# Mutants of a minibinder against a condensation domain-containing protein

The target was a condensation domain-containing protein from unclassified Candidatus Kentron.

Target sequence: MKRYPLSSPQRDFWFDQILHPHVPLYNIGGYVRIDGPIDPDLFQQALDRVIRENDALRIILHEGEDLPTQTFVEDVSSGLDFHDFSSSENGPGLAYELAHESALAWMQRAFEKPFPLYEKPLFRFALCKVADDSYYWLMQYHHIIVDGWAISLIV

Starting binder sequence: SHEARLRERAAAHAALLSPLTDLIFELLGLAGRDTYELPVFYYDEETGEVGLRRFTVRFAFSDDDAQ

Co-folded model of the target and the binder:
């Protein structure tokens, strides 16, 4: 696999991140609610297609003597992390509110974790079940894999 | 100002996450919905805390469909 240097913006994010290794300084993350039944295998297949269609999600950084290098790997697993908050150890009496609060707390803690910068994907996907037909899909990635094209909000 | 910077950062997150959401909705047969909420997390460098902001995101039904 051919190794490439980082772009200037990527180097800036890298320098800042290694100076603050325990801070999620350049983590990007958010979630959406999905209502309806989800087949986790089909959802993972959809995520795998997203990865194939987005070169940035296939970036792996490699530590170097001076500056890191990057490769665009052919195969990156979606690595879908599934968590079921709807099944309570206290039984079926738990309200949706408790499942919602637990999922939010878990997702916030996930966002607080710095990415391992080297030899691992710079994105994370998770699916949090909060009711029989209700899920939160968490998406996270490091700003380094954003190659800087125009960020626009769809209005 | 500090608040304006946080808003800009959160808006950038939403813009980066929205196309992935659109693709998944299409693949799962949810494409009939024009809008959805997209809560985004952001790190506040001044307080050291993580915040959460909501964005309303719409599908782009313009002349060119995204790939």
């Amino acid at each position: 696999m051919k190794r490439y240097p980082l772009s200037s913006p990527q180097r800036d994010f890298w320098f800042d991140q290694i100076l603050h290794p325990h801070v999620p300084l350049y983590n990007i993350g958010g979630y959406v609610r999905i209502d309806g039944p989800i087949d986790p295998d089909l959802f993972q297949q959809a995520l795998d297609r997203v990865i194939r269609e987005n070169d940035a999600l296939r970036i792996i950084l490699h530590e170097g003597e001076d500056l890191p290098t990057q490769t665009f790997v052919e195969d990156v697993s979606s690595g879908l992390d599934f968590h079921d908050f709807s099944s309570s150890e206290n039984g079926p009496g738990l309200a949706y509110e408790l499942a919602h609060e637990s999922a939010l707390a878990w997702m916030q803690r996930a966002f607080e974790k710095p990415f391992p910068l080297y030899e691992k994907p710079l994105f994370r996907f998770a699916l949090c079940k909060v009711a029989d037909d209700s899920y939160y899909w968490l998406m996270q990635y490091h700003h380094i894999i954003v190659d800087g094209w125009a960020i626009s909000l769809i209005v | 100002s500090h608040e304006a910077r946080l808003r800009e950062r959160a808006a950038a997150h939403a813009a980066l996450l929205s196309p992935l959401t659109d693709l998944i909705f299409e693949l799962l047969g949810l494409a009939g919905r024009d809008t959805y909420e997209l809560p985004v997390f952001y790190y506040d460098e001044e307080t050291g805390e993580v915040g959460l902001r909501r964005f309303t995101v719409r599908f782009a039904f313009s002349d060119d469909d995204a790939q």

All structures and binding outcomes here were computed predictions, and none was measured experimentally.

## 1. Positions 37 and 60

Given leucines in place of Glu37 and Ala60, the mutant was expected to fall far short of the starting binder, the first template. Strand residue 37 lost its marginal contact with target Tyr31 and Val32, while loop residue 60 only grazed Ser152 and Ile154. Neither leucine found much to bury against, and the binder's helix lost some packing while gaining contacts elsewhere.

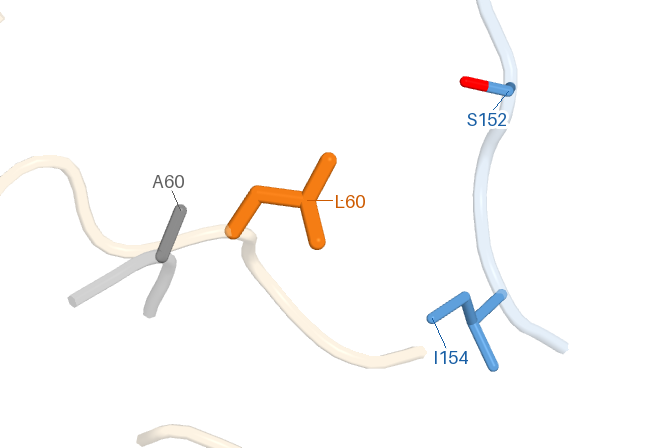
Leucine in place of Ala60 near target Ser152 and Ile154, with the old side chain gray, the new orange and target residues blue. In every panel, a dashed line is a polar contact in that particular model; the discussion ignores those that don't recur across predictions.

## 2. Positions 9 and 42

With serine in place of Arg9 and aspartate in place of Tyr42, predicted binding was much weaker. In the helix, Arg9 had hydrogen-bonded to the backbone of target Leu25, whereas the short serine only rested against Ile28. Residue 42 grazed target Phe111 in either form. The lost bond may have contributed.

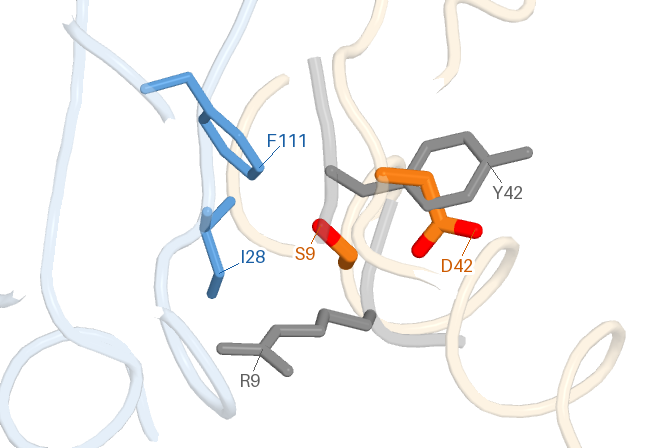
Serine in place of Arg9 and aspartate in place of Tyr42, old binder overlaid on the new pose, with target Ile28 and Phe111.

## 3. Positions 24 and 42

According to the prediction, the mutant with phenylalanine in place of Ile24 and arginine in place of Tyr42 bound far worse than the template. No reliable binding arrangement emerged. Ile24, on the helix, had occupied a hydrophobic pocket formed by target Phe43, Ala46, Leu47, Val50 and Trp137, where a rigid ring may have fitted poorly.

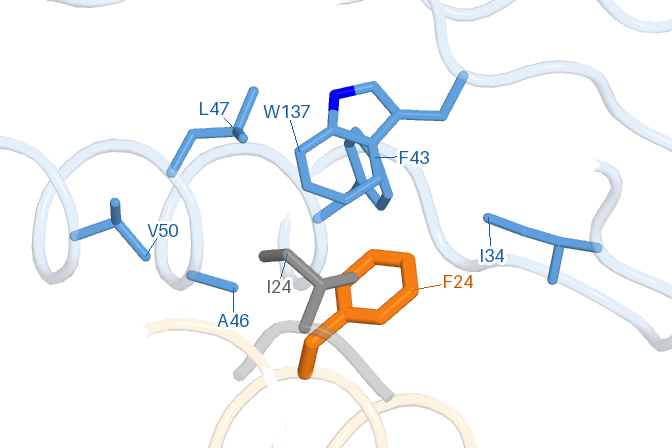
Phenylalanine in place of Ile24, with target Phe43, Ala46, Leu47, Val50 and Trp137.

## 4. Positions 25 and 27

With leucine in place of Phe25 and tyrosine in place of Leu27, the design became a much stronger predicted binder and the new template. On the helix, residue 25 kept its contact with target Ile34 but left Val32. Tyr27 lay against target Ala46 and Arg49, as leucine had. Its ring and hydroxyl plausibly suited this partly polar pocket rim, although the contacts did not explain so large a gain.

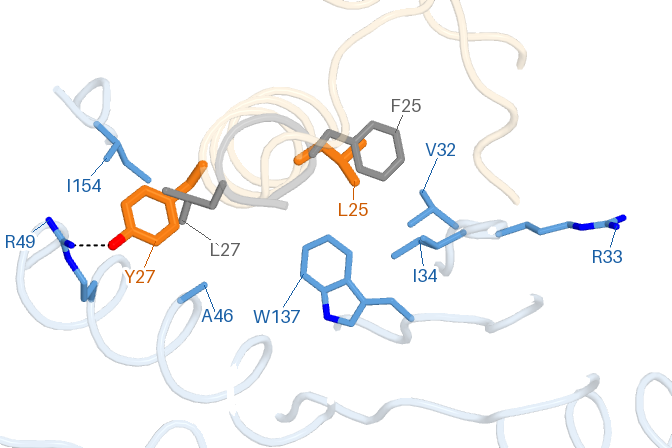
Leucine in place of Phe25 and tyrosine in place of Leu27, with target Val32, Ile34, Ala46 and Arg49.

## 5. Positions 20 and 39

Isoleucine in place of Leu20 and phenylalanine in place of Pro39 made for a better predicted binder, which became the template. Residue 20 still packed against target Val50, Tyr141 and Trp149. Phe39 preserved the backbone hydrogen bond to target Tyr31 and extended its packing to Arg33, while binder Thr21 reached target Trp137. The wider packing may have helped, but neither mutation was tested alone.

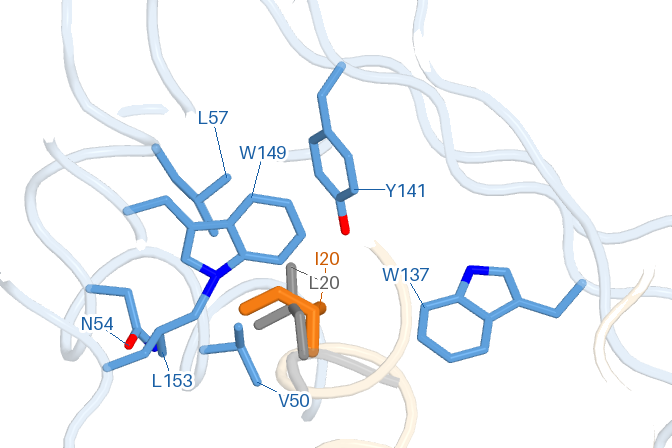
Isoleucine in place of Leu20, with target Val50, Tyr141 and Trp149.

## 6. Positions 13 and 23

Given aspartate in place of His13 and arginine in place of Leu23, the mutant was expected to roughly equal the template, which was retained. Residue 13 stayed against target Ile28. Leu23 had only brushed target Val50 and Asn54, whereas arginine formed a salt bridge with Glu53. Exposed charge pairs compete with water, perhaps explaining the lack of benefit.

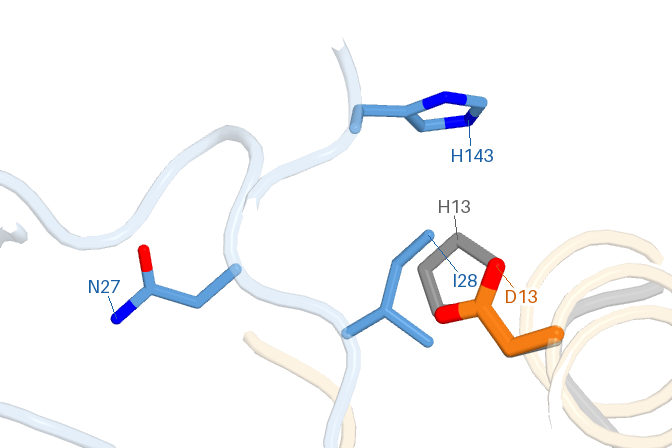
Aspartate in place of His13, with target Asn27, Ile28 and His143.

## 7. Positions 13 and 24

With aspartate in place of His13 and valine in place of Ile24, the binder was predicted to bind about as strongly. As in the previous mutant, Asp13 touched target Ile28, and binder Arg9 gained hydrogen bonds to the backbone of target Leu25 and Asn27. Valine lost only Ala46 among the pocket contacts, suggesting that a slightly smaller branched side chain sufficed.

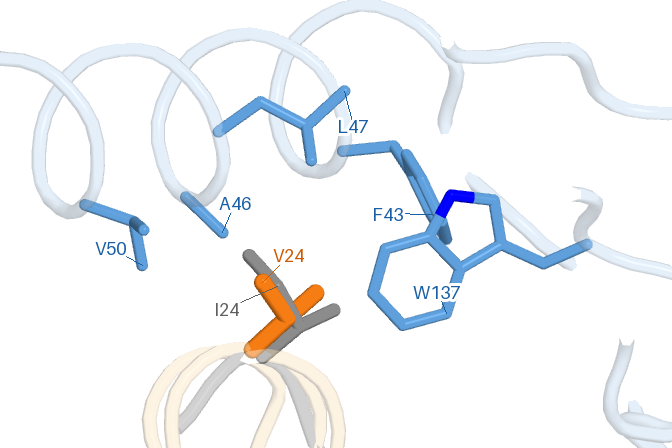
Valine in place of Ile24, with target Phe43, Ala46, Leu47, Val50 and Trp137.

## 8. Positions 28 and 33

In the prediction, alanine in place of Leu28 and lysine in place of Arg33 left binding essentially no different. At the helix end, alanine still touched target Phe43 but not Ala46. Loop residue 33 went from no stable contact to grazing target Asp35. Neither original side chain appeared essential.

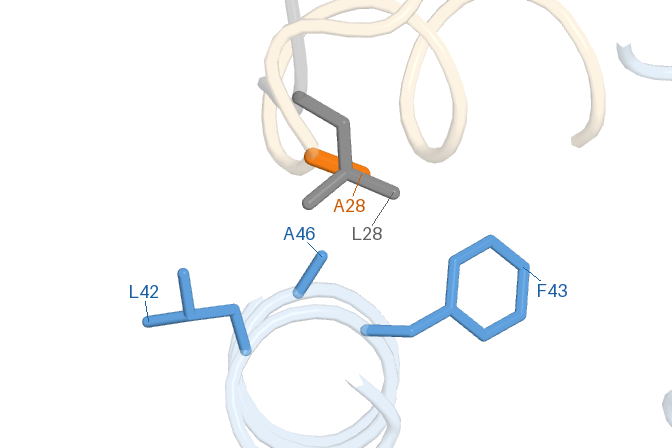
Alanine in place of Leu28, with target Leu42, Phe43 and Ala46.

## 9. Positions 38 and 52

With alanines in place of Leu38 and Leu52, the design ended up a far weaker predicted binder. Ala38 still touched target Val32, but residue 52, on the second strand, lost its packing against Tyr31. Shortening both leucines probably removed hydrophobic support around the target's strand.

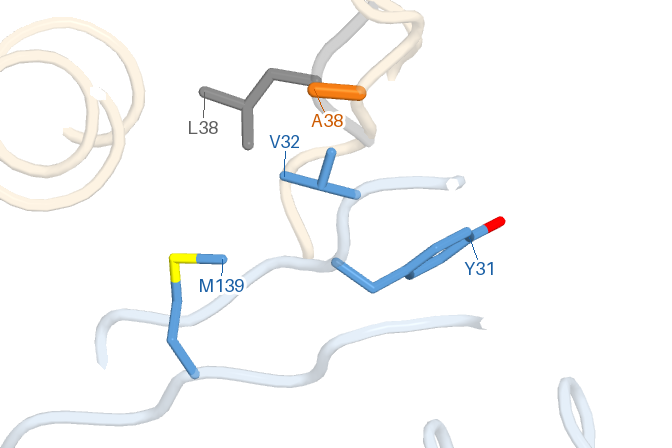
Alanine in place of Leu38, with target Tyr31, Val32 and Met139.

## 10. Positions 24 and 41

Valine in place of Ile24 and tyrosine in place of Phe41 made for a binder of largely unchanged predicted affinity. Valine again occupied the pocket. Tyr41 kept the backbone bond to target Gly29 and packing on Tyr31, Met107, Gln108 and Phe111. It lost Leu104 and Leu138 but hydrogen-bonded to the Gln108 backbone, possibly an even exchange.

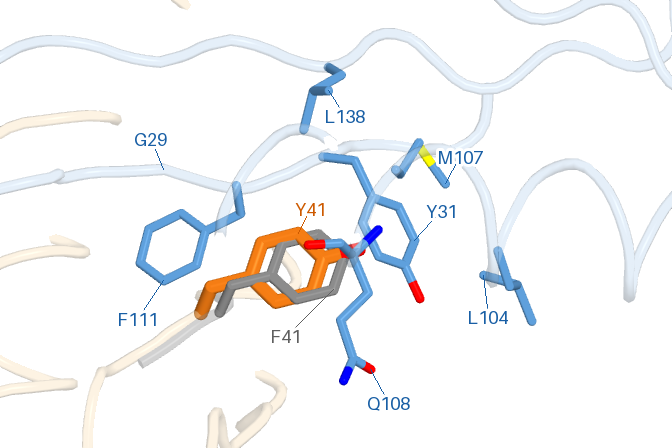
Tyrosine in place of Phe41, with target Gly29, Tyr31, Met107, Gln108 and Phe111.

## 11. Positions 24 and 39

Given valine in place of Ile24 and histidine in place of Phe39, the mutant was expected to about match the template. Valine retained target Leu47, Val50 and Trp137. Histidine preserved the backbone bond and packing with target Tyr31 but lost Arg33, suggesting that this extra contact was dispensable.

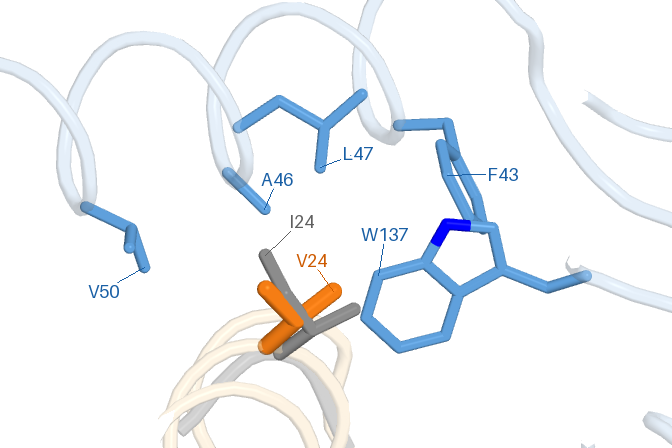
Valine in place of Ile24, with target Leu47, Val50 and Trp137.

## 12. Positions 16 and 17

With alanine in place of Leu16 and proline in place of Leu17, the binder was predicted to bind far less strongly. Leu16 had packed against target Val146, and Leu17 against Ile28, Gly29 and Tyr141. Neither replacement held a stable contact. Proline, lacking an amide hydrogen, may also have distorted the helix.

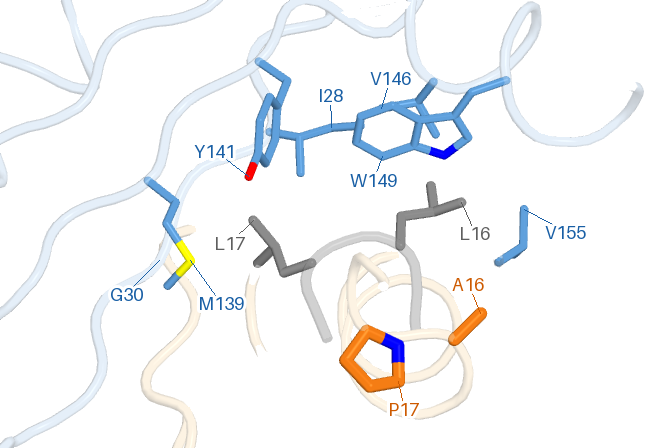
Alanine in place of Leu16 and proline in place of Leu17, with target Ile28, Tyr141 and Val146.

## 13. Positions 25 and 50

According to the prediction, the mutant with proline in place of Leu25 and alanine in place of Val50 bound far worse. Residue 25 had no lasting target contact in this template or the mutant. Ala50 kept target Gln108, Phe111 and Glu112, adding a backbone hydrogen bond. Neighboring binder residues Ile24 and Tyr27 lost contacts, however, including the Tyr27 hydrogen bond to target Glu53, consistent with proline disturbing the helix.

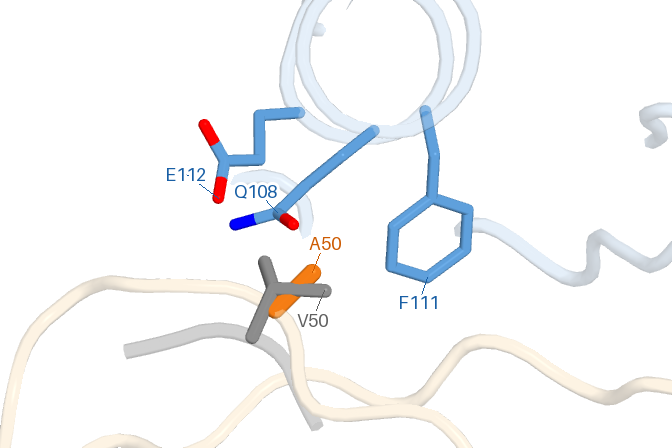
Alanine in place of Val50, with target Gln108, Phe111 and Glu112.

## 14. Positions 25 and 38

With serine in place of Leu25 and isoleucine in place of Leu38, the design became a weaker predicted binder. Residue 25 still lacked a stable target contact, and residue 38 still packed against target Val32. The contacts did not explain the decline, though serine's low helix propensity or isoleucine's different branching may have mattered.

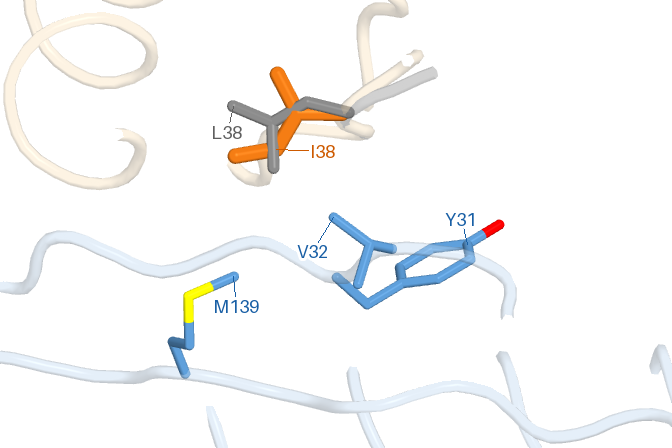
Isoleucine in place of Leu38, with target Tyr31, Val32 and Met139.

## 15. Positions 24 and 61

Tyrosine in place of Ile24 and leucine in place of Phe61 made for a worse predicted binder. Loop residue 61 had no stable target contact in either form. Tyrosine touched the same pocket residues as isoleucine, but binder Thr21 lost target Trp137, suggesting crowding by the ring.

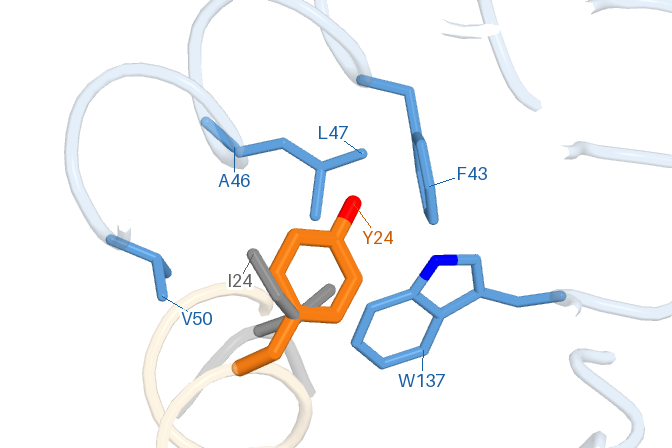
Tyrosine in place of Ile24, with target Phe43, Ala46, Leu47, Val50 and Trp137.

## 16. Positions 13 and 41

Given valine in place of His13 and isoleucine in place of Phe41, the mutant was expected to fall short of the template. Residue 13 remained against target Ile28. Ile41 lost the backbone bond to target Gly29 and touched only Pro24 and Phe111, while binder Leu17 and Ile20 also lost contacts. Disrupted strand pairing was one plausible cause.

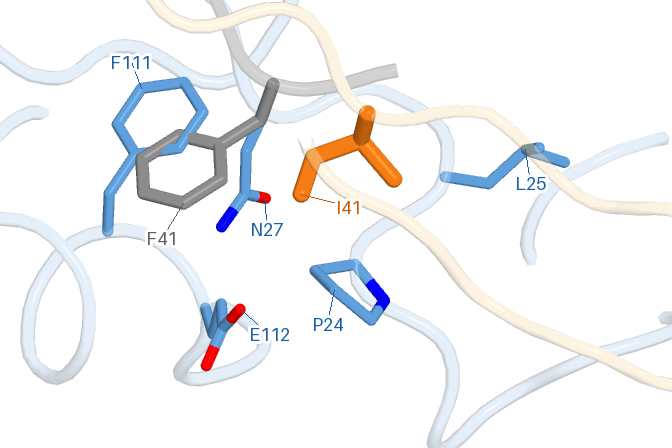
Isoleucine in place of Phe41, old binder overlaid on the new pose, with target Pro24 and Phe111.

## 17. Positions 38 and 41

With methionine in place of Leu38 and leucine in place of Phe41, the binder was predicted to bind about as strongly. Methionine maintained contact with target Val32. Leu41 packed only against target Phe111 but, unlike isoleucine, kept the Gly29 backbone bond. That bond may therefore have mattered more than the ring's broad packing.

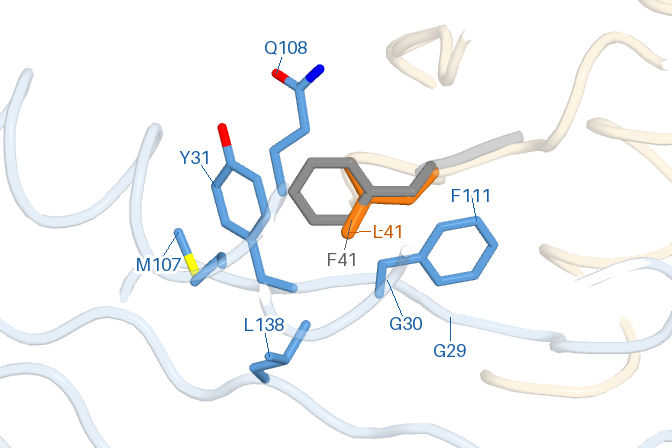
Leucine in place of Phe41, with target Gly29, Tyr31 and Phe111.

## 18. Positions 24 and 50

According to the prediction, the mutant with tryptophan in place of Ile24 and methionine in place of Val50 bound far worse. Methionine kept target Gln108, Phe111 and Glu112, but tryptophan lost Phe43 and Ala46. The binder shifted, and its Tyr27 lost target Arg49 and Glu53. The bulky ring probably exceeded the pocket's capacity.

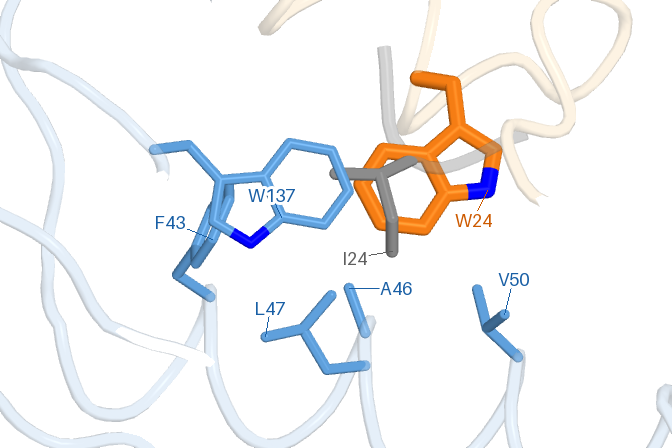
Tryptophan in place of Ile24, with target Phe43, Ala46, Leu47, Val50 and Trp137.

## What the predictions favored

The best design was mutant 5, which carried Ile20, Leu25, Tyr27 and Phe39 and was predicted to bind far better than the starting binder.

Final binder sequence: SHEARLRERAAAHAALLSPITDLILEYLGLAGRDTYELFVFYYDEETGEVGLRRFTVRFAFSDDDAQ

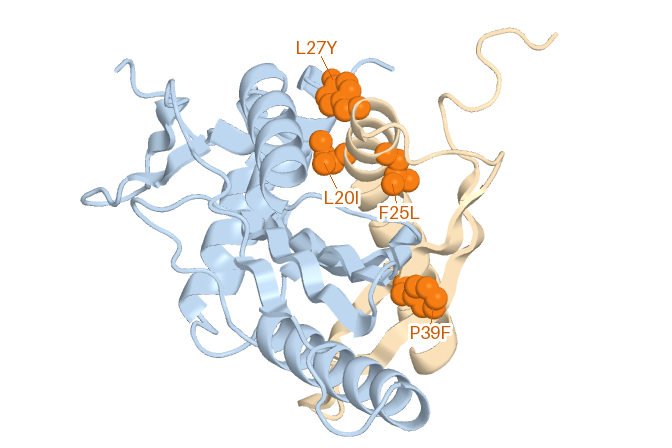
The final complex, with the target pale blue, the binder pale orange and side chains differing from the start as orange spheres.

Because all mutations came in pairs, preferences at single positions remained inferences. Along the binder's helix, the predictions favored leucines at 16 and 17, an aliphatic residue at 20, and isoleucine or valine at 24 in the pocket between target Phe43, Leu47, Val50 and Trp137. Leu25 was favored together with Tyr27, which reached target Arg49 and Glu53.

Along the strands, they favored backbone hydrogen bonds from binder residues 39 and 41 to target Tyr31 and Gly29. Phenylalanine or histidine served at 39, and phenylalanine, tyrosine or leucine at 41. Support came from leucine or methionine at 38, Leu52 against target Tyr31, and binder Val50 against target Phe111.

The predictions argued against aromatic rings at 24, proline at helix positions 17 and 25, joint truncation of Leu38 and Leu52, and loss of the backbone bond at 41.